Q: The target is a DUF3221 domain-containing protein from Pontibacillus, possibly a single domain of it.

Target: MKKVTLSIAILLTVLSACSQDEKEFTGSPTIEGYVVKVTANDLLVVNGITKDQAVSMNWKEIDRYIEKEIEVISFYTKGFFDSVSEYEKGQKVKVWGASGAGESYPPKIKLGKIEVVEKD

Starting nanobody, numbered sequentially: QVQLQESGGGSVQPGGSLTLSCAASGYTSNIKGMGWFRQAPGKENEGVAAIMVSDGSTTYADSVKGRFTISRDNAKDTVYLRMNSLKPEDTAIYYCASLTKDTEYGTTSYYWGQGTQVTVSS

Folding the sequences together gives this model.
Amino acid sequence: MKKVTLSIAILLTVLSACSQDEKEFTGSPTIEGYVVKVTANDLLVVNGITKDQAVSMNWKEIDRYIEKEIEVISFYTKGFFDSVSEYEKGQKVKVWGASGAGESYPPKIKLGKIEVVEKD
Amino acid sequence: QVQLQESGGGSVQPGGSLTLSCAASGYTSNIKGMGWFRQAPGKENEGVAAIMVSDGSTTYADSVKGRFTISRDNAKDTVYLRMNSLKPEDTAIYYCASLTKDTEYGTTSYYWGQGTQVTVSS
Repeated sequence: MKKVTLSIAILLTVLSACSQDEKEFTGSPTIEGYVVKVTANDLLVVNGITKDQAVSMNWKEIDRYIEKEIEVISFYTKGFFDSVSEYEKGQKVKVWGASGAGESYPPKIKLGKIEVVEKD
Repeated sequence: QVQLQESGGGSVQPGGSLTLSCAASGYTSNIKGMGWFRQAPGKENEGVAAIMVSDGSTTYADSVKGRFTISRDNAKDTVYLRMNSLKPEDTAIYYCASLTKDTEYGTTSYYWGQGTQVTVSS
């Protein structure tokens, strides 16, 4: 097992670069919730809200007006081609982080794995 | 806002070469990387090559490795895609893209050129 070189070539890829195996992402997700914001490399996921809220509200509105306990994480990717723009506001997702949380609020965690949850 | 202008597209015979260029203007100081996507008739958009500003690292699709080279003019916000040993399968509209950081909160977005046609006739 060649420790998949964590060289730039692995970072460049595409995901299937023989890097980390998928087994590291078989436990409980870091968060299961709704996508609230998507950019090229950033995905904001919020748990504790409804789909309608995720579709109609931005993070500032959620943070200010949703008085219930909620959970929020901003997931990021780094590579030019590691975009998350294929996901949409309002999709329910399970997301596994690949790093510890950053110091910001919302906390930033490197994206490890994401699965779209078929509807509830 | 970032604007991207591609040039250098055209028609060549198989085995030929072309160099595409993409010049960025506007708020270019926040560009983290620039690259190329392509879309062939009836196919999905696919990444071709990219170069990151911070360390010059490059990424290539497997289908173009060894034939295409991306480079960046370090004094300008311009990237070039040198395409050698062109094949009919390389026929596509090539789009330049920039990965540009939002100054407020560090999120990033793609900005896109209008595309340039590359045709490799067999």

A: All structures and binding effects here are predicted by computer rather than measured in a laboratory.

Q: The binder's S109, in CDR3, grazes the target's T39 and A40. If the starting design acquires S109A, which way does binding move?

A: Probably nowhere; predicted binding stays flat. The binder shifts position, and alanine only brushes A40. The serine hydroxyl seems to add little, and the start remains the working design.

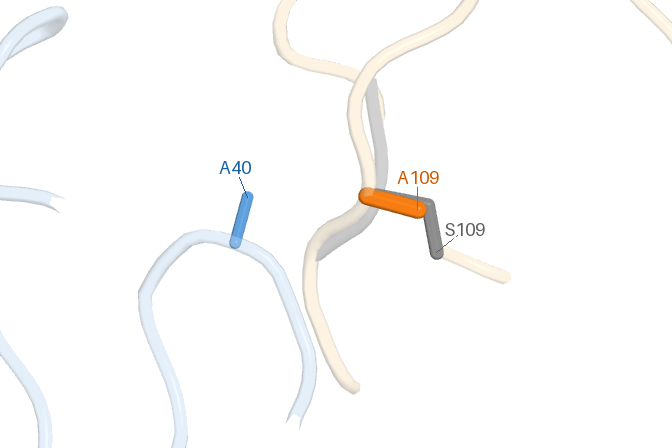
S109A beside the target's A40, with the old binder laid onto the new pose; in close-ups the old side chain is gray, the new one orange and target residues blue. In every panel, a dashed line is a polar contact in that particular model; the description keeps to bonds found in a majority of the models.

Q: T107, in CDR3, rests against the target's T39 and D42. Does T107Y damage the interface?

A: No, it is predicted to benefit binding, and it joins the working design. Tyrosine keeps both contacts and reaches the target's K37, whose long side chain may suit an aromatic ring. Elsewhere, the binder's N45 gains a hydrogen bond to the target's S7, and its W112 meets the target's V4.

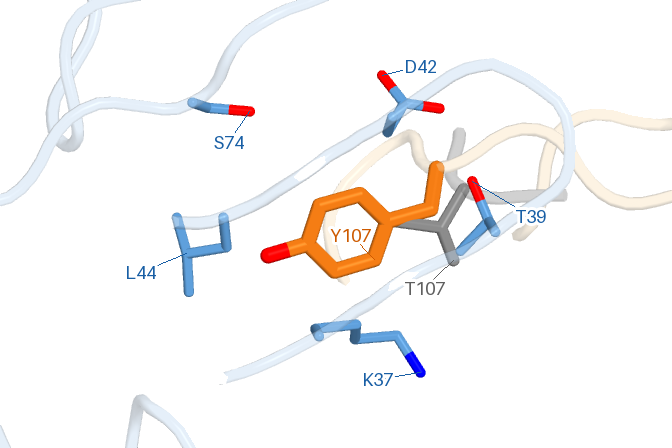
T107Y with the target's K37, T39, D42, L44 and S74.

Q: L99, in CDR3, lies against the target's N41 and F80. Would an L99M mutant beat the working design?

A: Probably not; it is predicted to fall short. No reliable pose emerges, so contacts cannot explain the loss. Branched leucine may fit here better than flexible methionine.

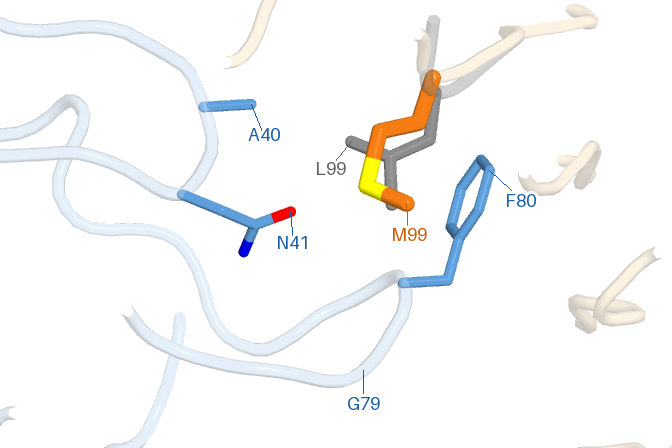
L99M laid onto the earlier design's pose, near the target's A40, N41, G79 and F80.

Q: The backbone of T108, in CDR3, hydrogen-bonds to the target's T39 and D42 side chains and A40 and N41 backbone. The residue also packs against N41. Where does T108Y take binding?

A: Downward, the prediction says. The binder moves, tyrosine merely skims T39 and A40, and those hydrogen bonds vanish, as do the binder's N45 and W112 contacts. The ring is probably too bulky to let the two backbones meet.

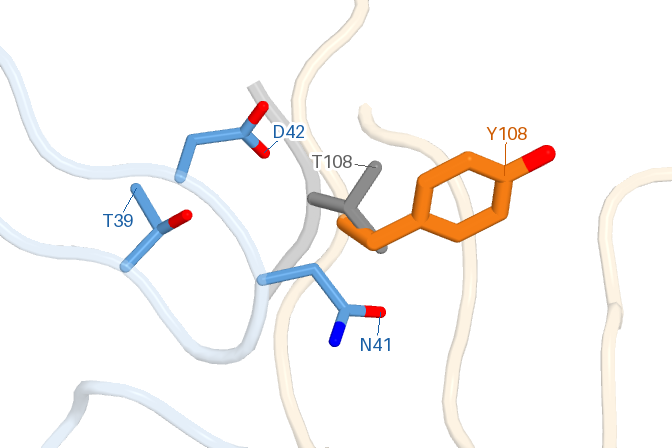
T108Y with the target's T39, N41 and D42.

Q: Y105, in CDR3, makes only glancing contact with the target's K60 and K108. Does Y105E harm the interface?

A: No, predicted binding improves, and the edit is kept alongside T107Y. Glutamate forms a salt bridge with K60, so a negative charge seems to make better use of the nearby lysines. The binder's N45 and W112 contacts disappear, which suggests they are dispensable.

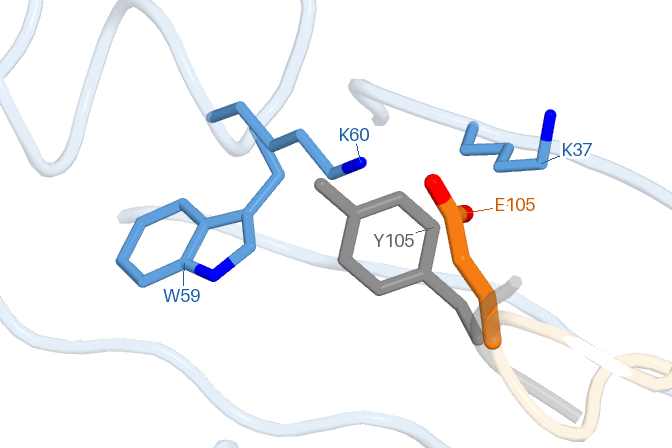
Y105E with the target's K37, W59 and K60.

Q: S109 still only brushes the target's T39 and A40. Would S109D outdo the working design?

A: Most likely, yes; the modelled binding is better. Aspartate packs against T39 and hydrogen-bonds to the A40 backbone, plausibly securing the loop with a bond that neither serine nor alanine makes. The working design now carries Y105E/T107Y/S109D.

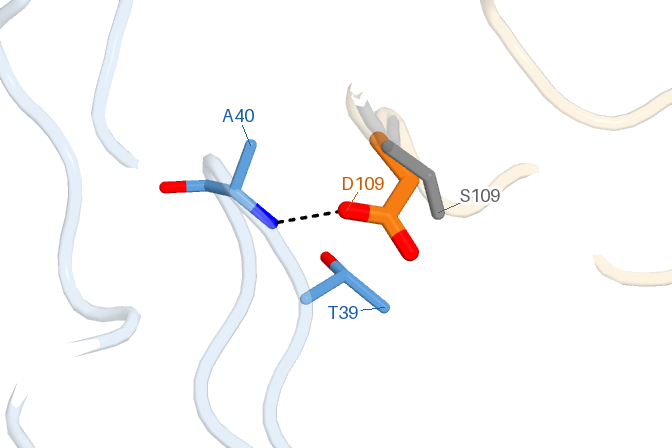
S109D with the target's T39 and A40.

Q: M52, in CDR2, leans on the target's F80. Which way does binding go with M52E?

A: It is expected to stay level, and methionine remains. Glutamate trades the packing for a hydrogen bond to the F80 backbone, apparently an even exchange.

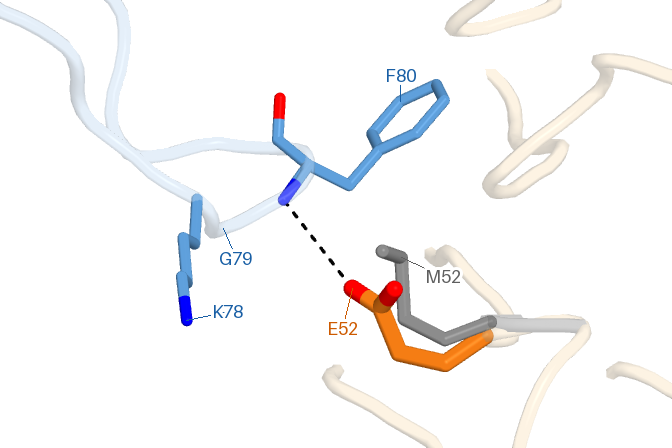
M52E with the target's K78, G79 and F80.

Q: T59, in CDR2, sits against the target's F81. Does T59S weaken the interface?

A: No, predicted binding holds, though without a gain the edit is not adopted. Serine still meets F81, so threonine's extra methyl group seems unimportant.

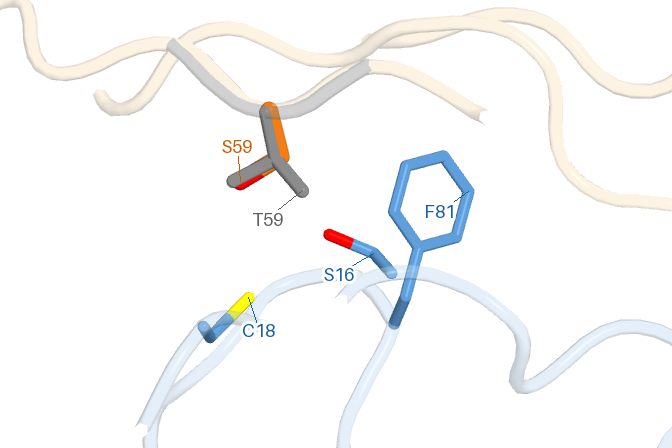
T59S with the target's S16, C18 and F81, the old binder laid onto the new pose.

Q: Y107 covers the target's K37, T39 and D42. Would a Y107K mutant bind better than the working design?

A: Probably not; it is predicted to fall far short. Lysine keeps T39 and D42 and hydrogen-bonds to the target's S74, while the binder's E105 gains a salt bridge with K37. But position 107 no longer packs against K37. Losing the ring and placing a positive charge near that lysine may outweigh the new bonds.

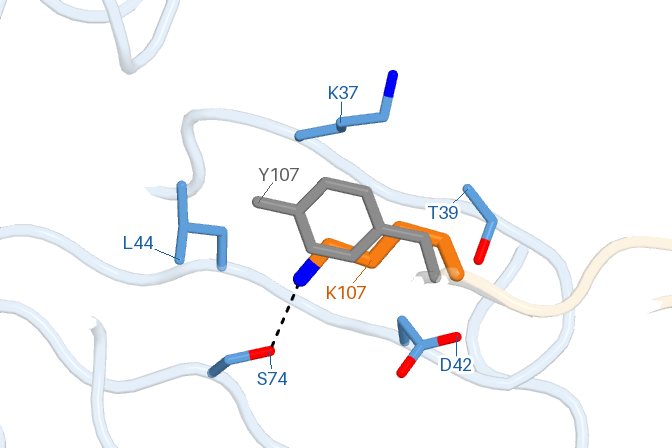
Y107K with the target's K37, T39, D42, L44 and S74.

Q: A50, in CDR2, touches the target's F80 and F81. What does A50I do to binding?

A: It drops sharply in the prediction, and no dependable pose is found. One possibility is that the two phenylalanines need the room that a small alanine leaves.

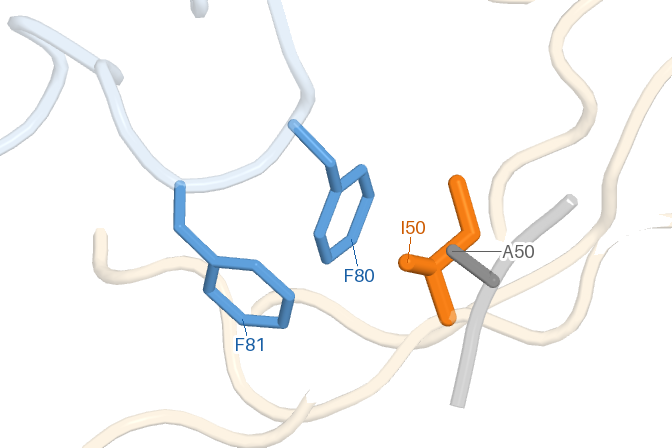
A50I with the target's F80 and F81.

Q: L99 still contacts the target's N41 and F80. Does L99M hurt now that the working design also has E105 and D109?

A: Yes, predicted binding suffers badly. This time methionine is modelled against the same two residues, so the contacts do not account for the loss. Two setbacks in different backgrounds suggest that leucine's shape matters.

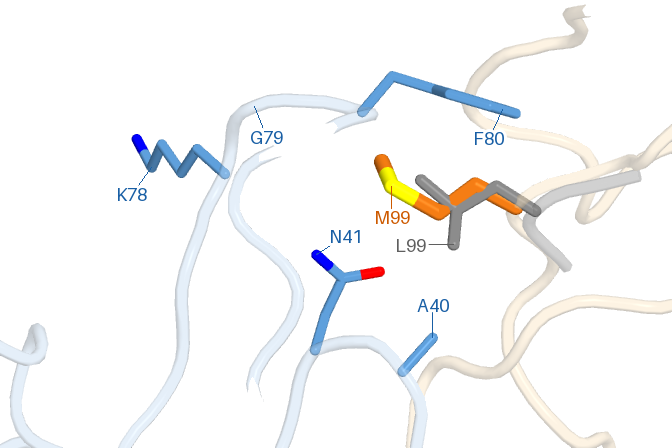
L99M with the target's A40, N41, K78, G79 and F80.

Q: G33, in CDR1, just grazes the target's F80. Would G33P come out ahead of the working design?

A: Probably not; its computed binding is far weaker. Proline does pack against F80, but that added contact leaves the loss unexplained. Its rigid ring may distort a backbone that relies on glycine's freedom.

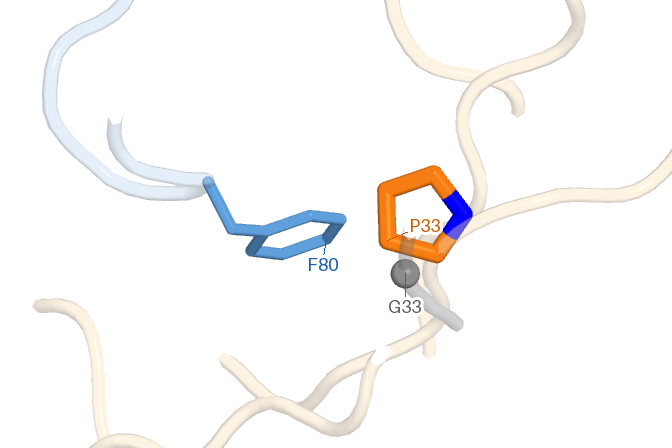
G33P with the target's F80.

Q: Y110, in CDR3, packs against the target's A40, F80 and S83 and hydrogen-bonds to the F80 backbone. Which direction does Y110A push binding?

A: Steeply downward, by prediction. Alanine retains only a faint touch on A40. Tyrosine probably matters because it spans both target loops, the one holding A40 and the one holding F80, though this mutant cannot separate the ring's contribution from the hydroxyl's.

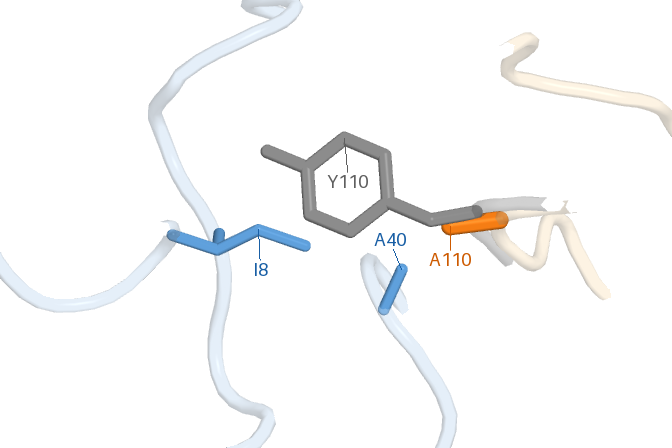
Y110A with the target's I8 and A40, the old binder laid onto the new pose.

Q: Back at A50, beside the target's F80 and F81, does A50L impair the interface?

A: Yes, a large loss is predicted, again with no trustworthy pose. Leucine branches differently from isoleucine yet fares similarly, which points to size as the likely problem.

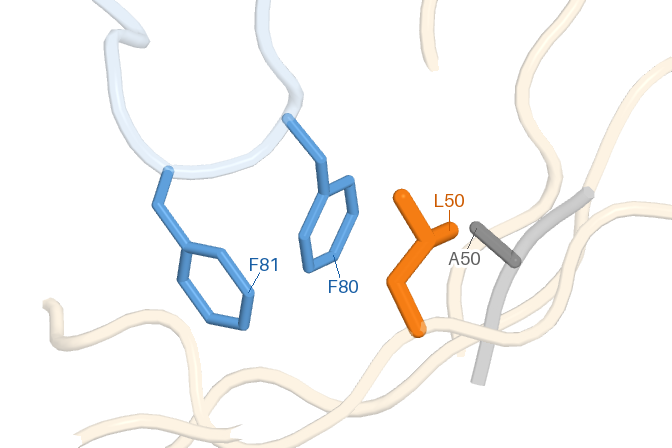
A50L with the target's F80 and F81.

Q: Y107 lies across the target's K37, T39 and D42. Would Y107R surpass the working design?

A: Probably not; it trails far behind in the prediction. The binder shifts, leaving arginine in slight contact with the target's V38. The binder's T108 also loses its hold on N41 and its bond to D42. Together with the lysine mutant, this suggests that a long, positive side chain is ill suited here despite the acidic D42.

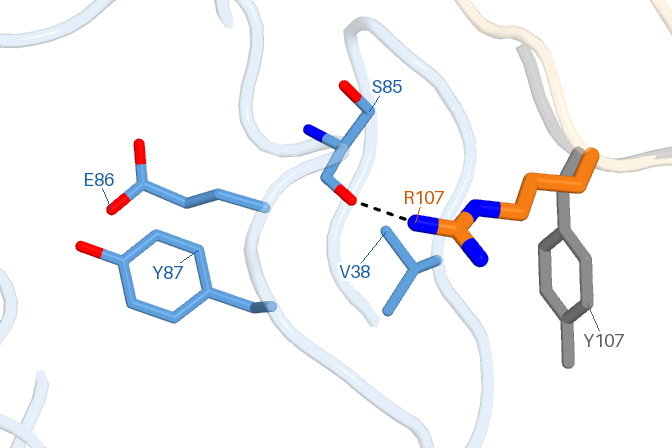
Y107R with the target's V38, S85, E86 and Y87, the old binder laid onto the new pose.

Q: T108 bonds through its backbone to the target's T39, A40, N41 and D42, and packs against N41. Where does binding head with T108G?

A: Far downward, the modelling indicates. The pose changes and glycine scarcely reaches A40. The binder's L99 loses N41, and its D109 loses T39 and A40. Glycine could make backbone bonds too, so threonine probably holds the loop in shape for them while staying small enough to fit.

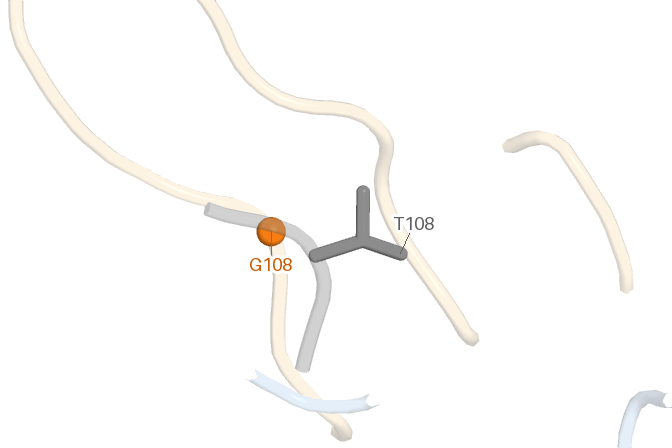
T108G with the old binder laid onto the new pose and no target residue close enough to draw.

Q: D109 packs against the target's T39 and hydrogen-bonds to the A40 backbone. Does D109A cost the interface anything?

A: Yes, predicted binding falls heavily, and there is no reliable pose to inspect. Alanine matched serine earlier, but neither makes aspartate's bond to A40. Losing it is a plausible cause, though it may not explain the whole drop.

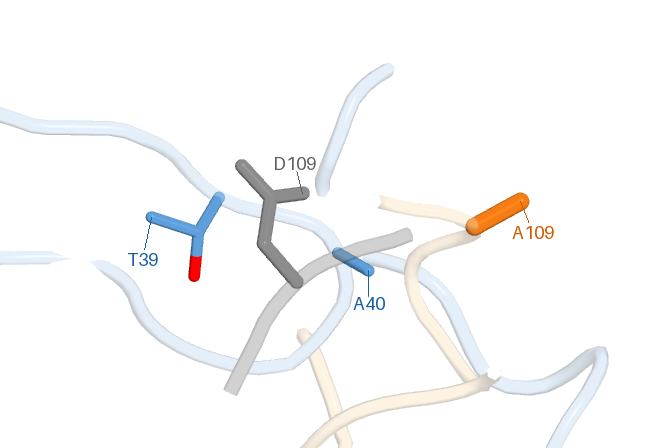
D109A laid onto the earlier design's pose, near the target's T39 and A40.

Q: Which design is best overall?

A: The Y105E/T107Y/S109D mutant, whose predicted binding is far better than the start's. Confidence in its modelled interface is moderate.

Final design: QVQLQESGGGSVQPGGSLTLSCAASGYTSNIKGMGWFRQAPGKENEGVAAIMVSDGSTTYADSVKGRFTISRDNAKDTVYLRMNSLKPEDTAIYYCASLTKDTEEGYTDYYWGQGTQVTVSS

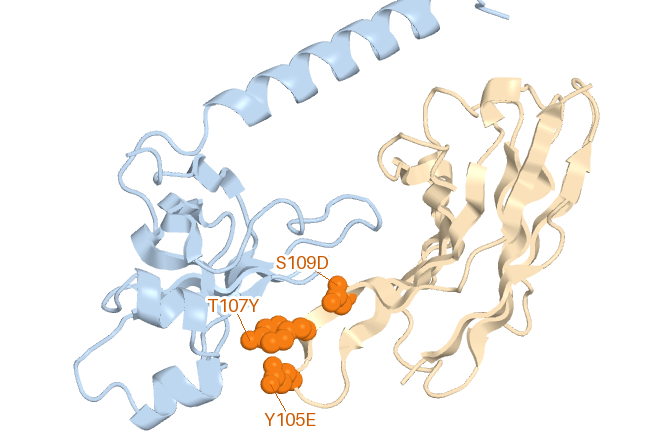
The whole final complex, with the target pale blue, the binder pale orange and the side chains that differ from the start as orange spheres.

Q: What does this target want from a binder?

A: The predictions favor a grip on two patches. Along the target's K37 to D42, the binder's CDR3 does best with tyrosine at 107 for packing, threonine at 108 to support the backbone hydrogen bonds, and aspartate at 109 to bond with A40. Glutamate at 105 is favored near the target's lysines, although its salt bridge to K60 does not appear in the final model.

Around the target's F80 and F81, they favor a largely hydrophobic surface made of the binder's framework F37, which is untested, a small A50 and L99. The binder's Y110 links the two patches, and its positions 52 and 59 tolerate the substitutions tried.

In the binder, the predictions argue against positive side chains at 107, tyrosine or glycine at 108, alanine in place of D109 or Y110, bulk at 50, methionine at 99 and proline at 33.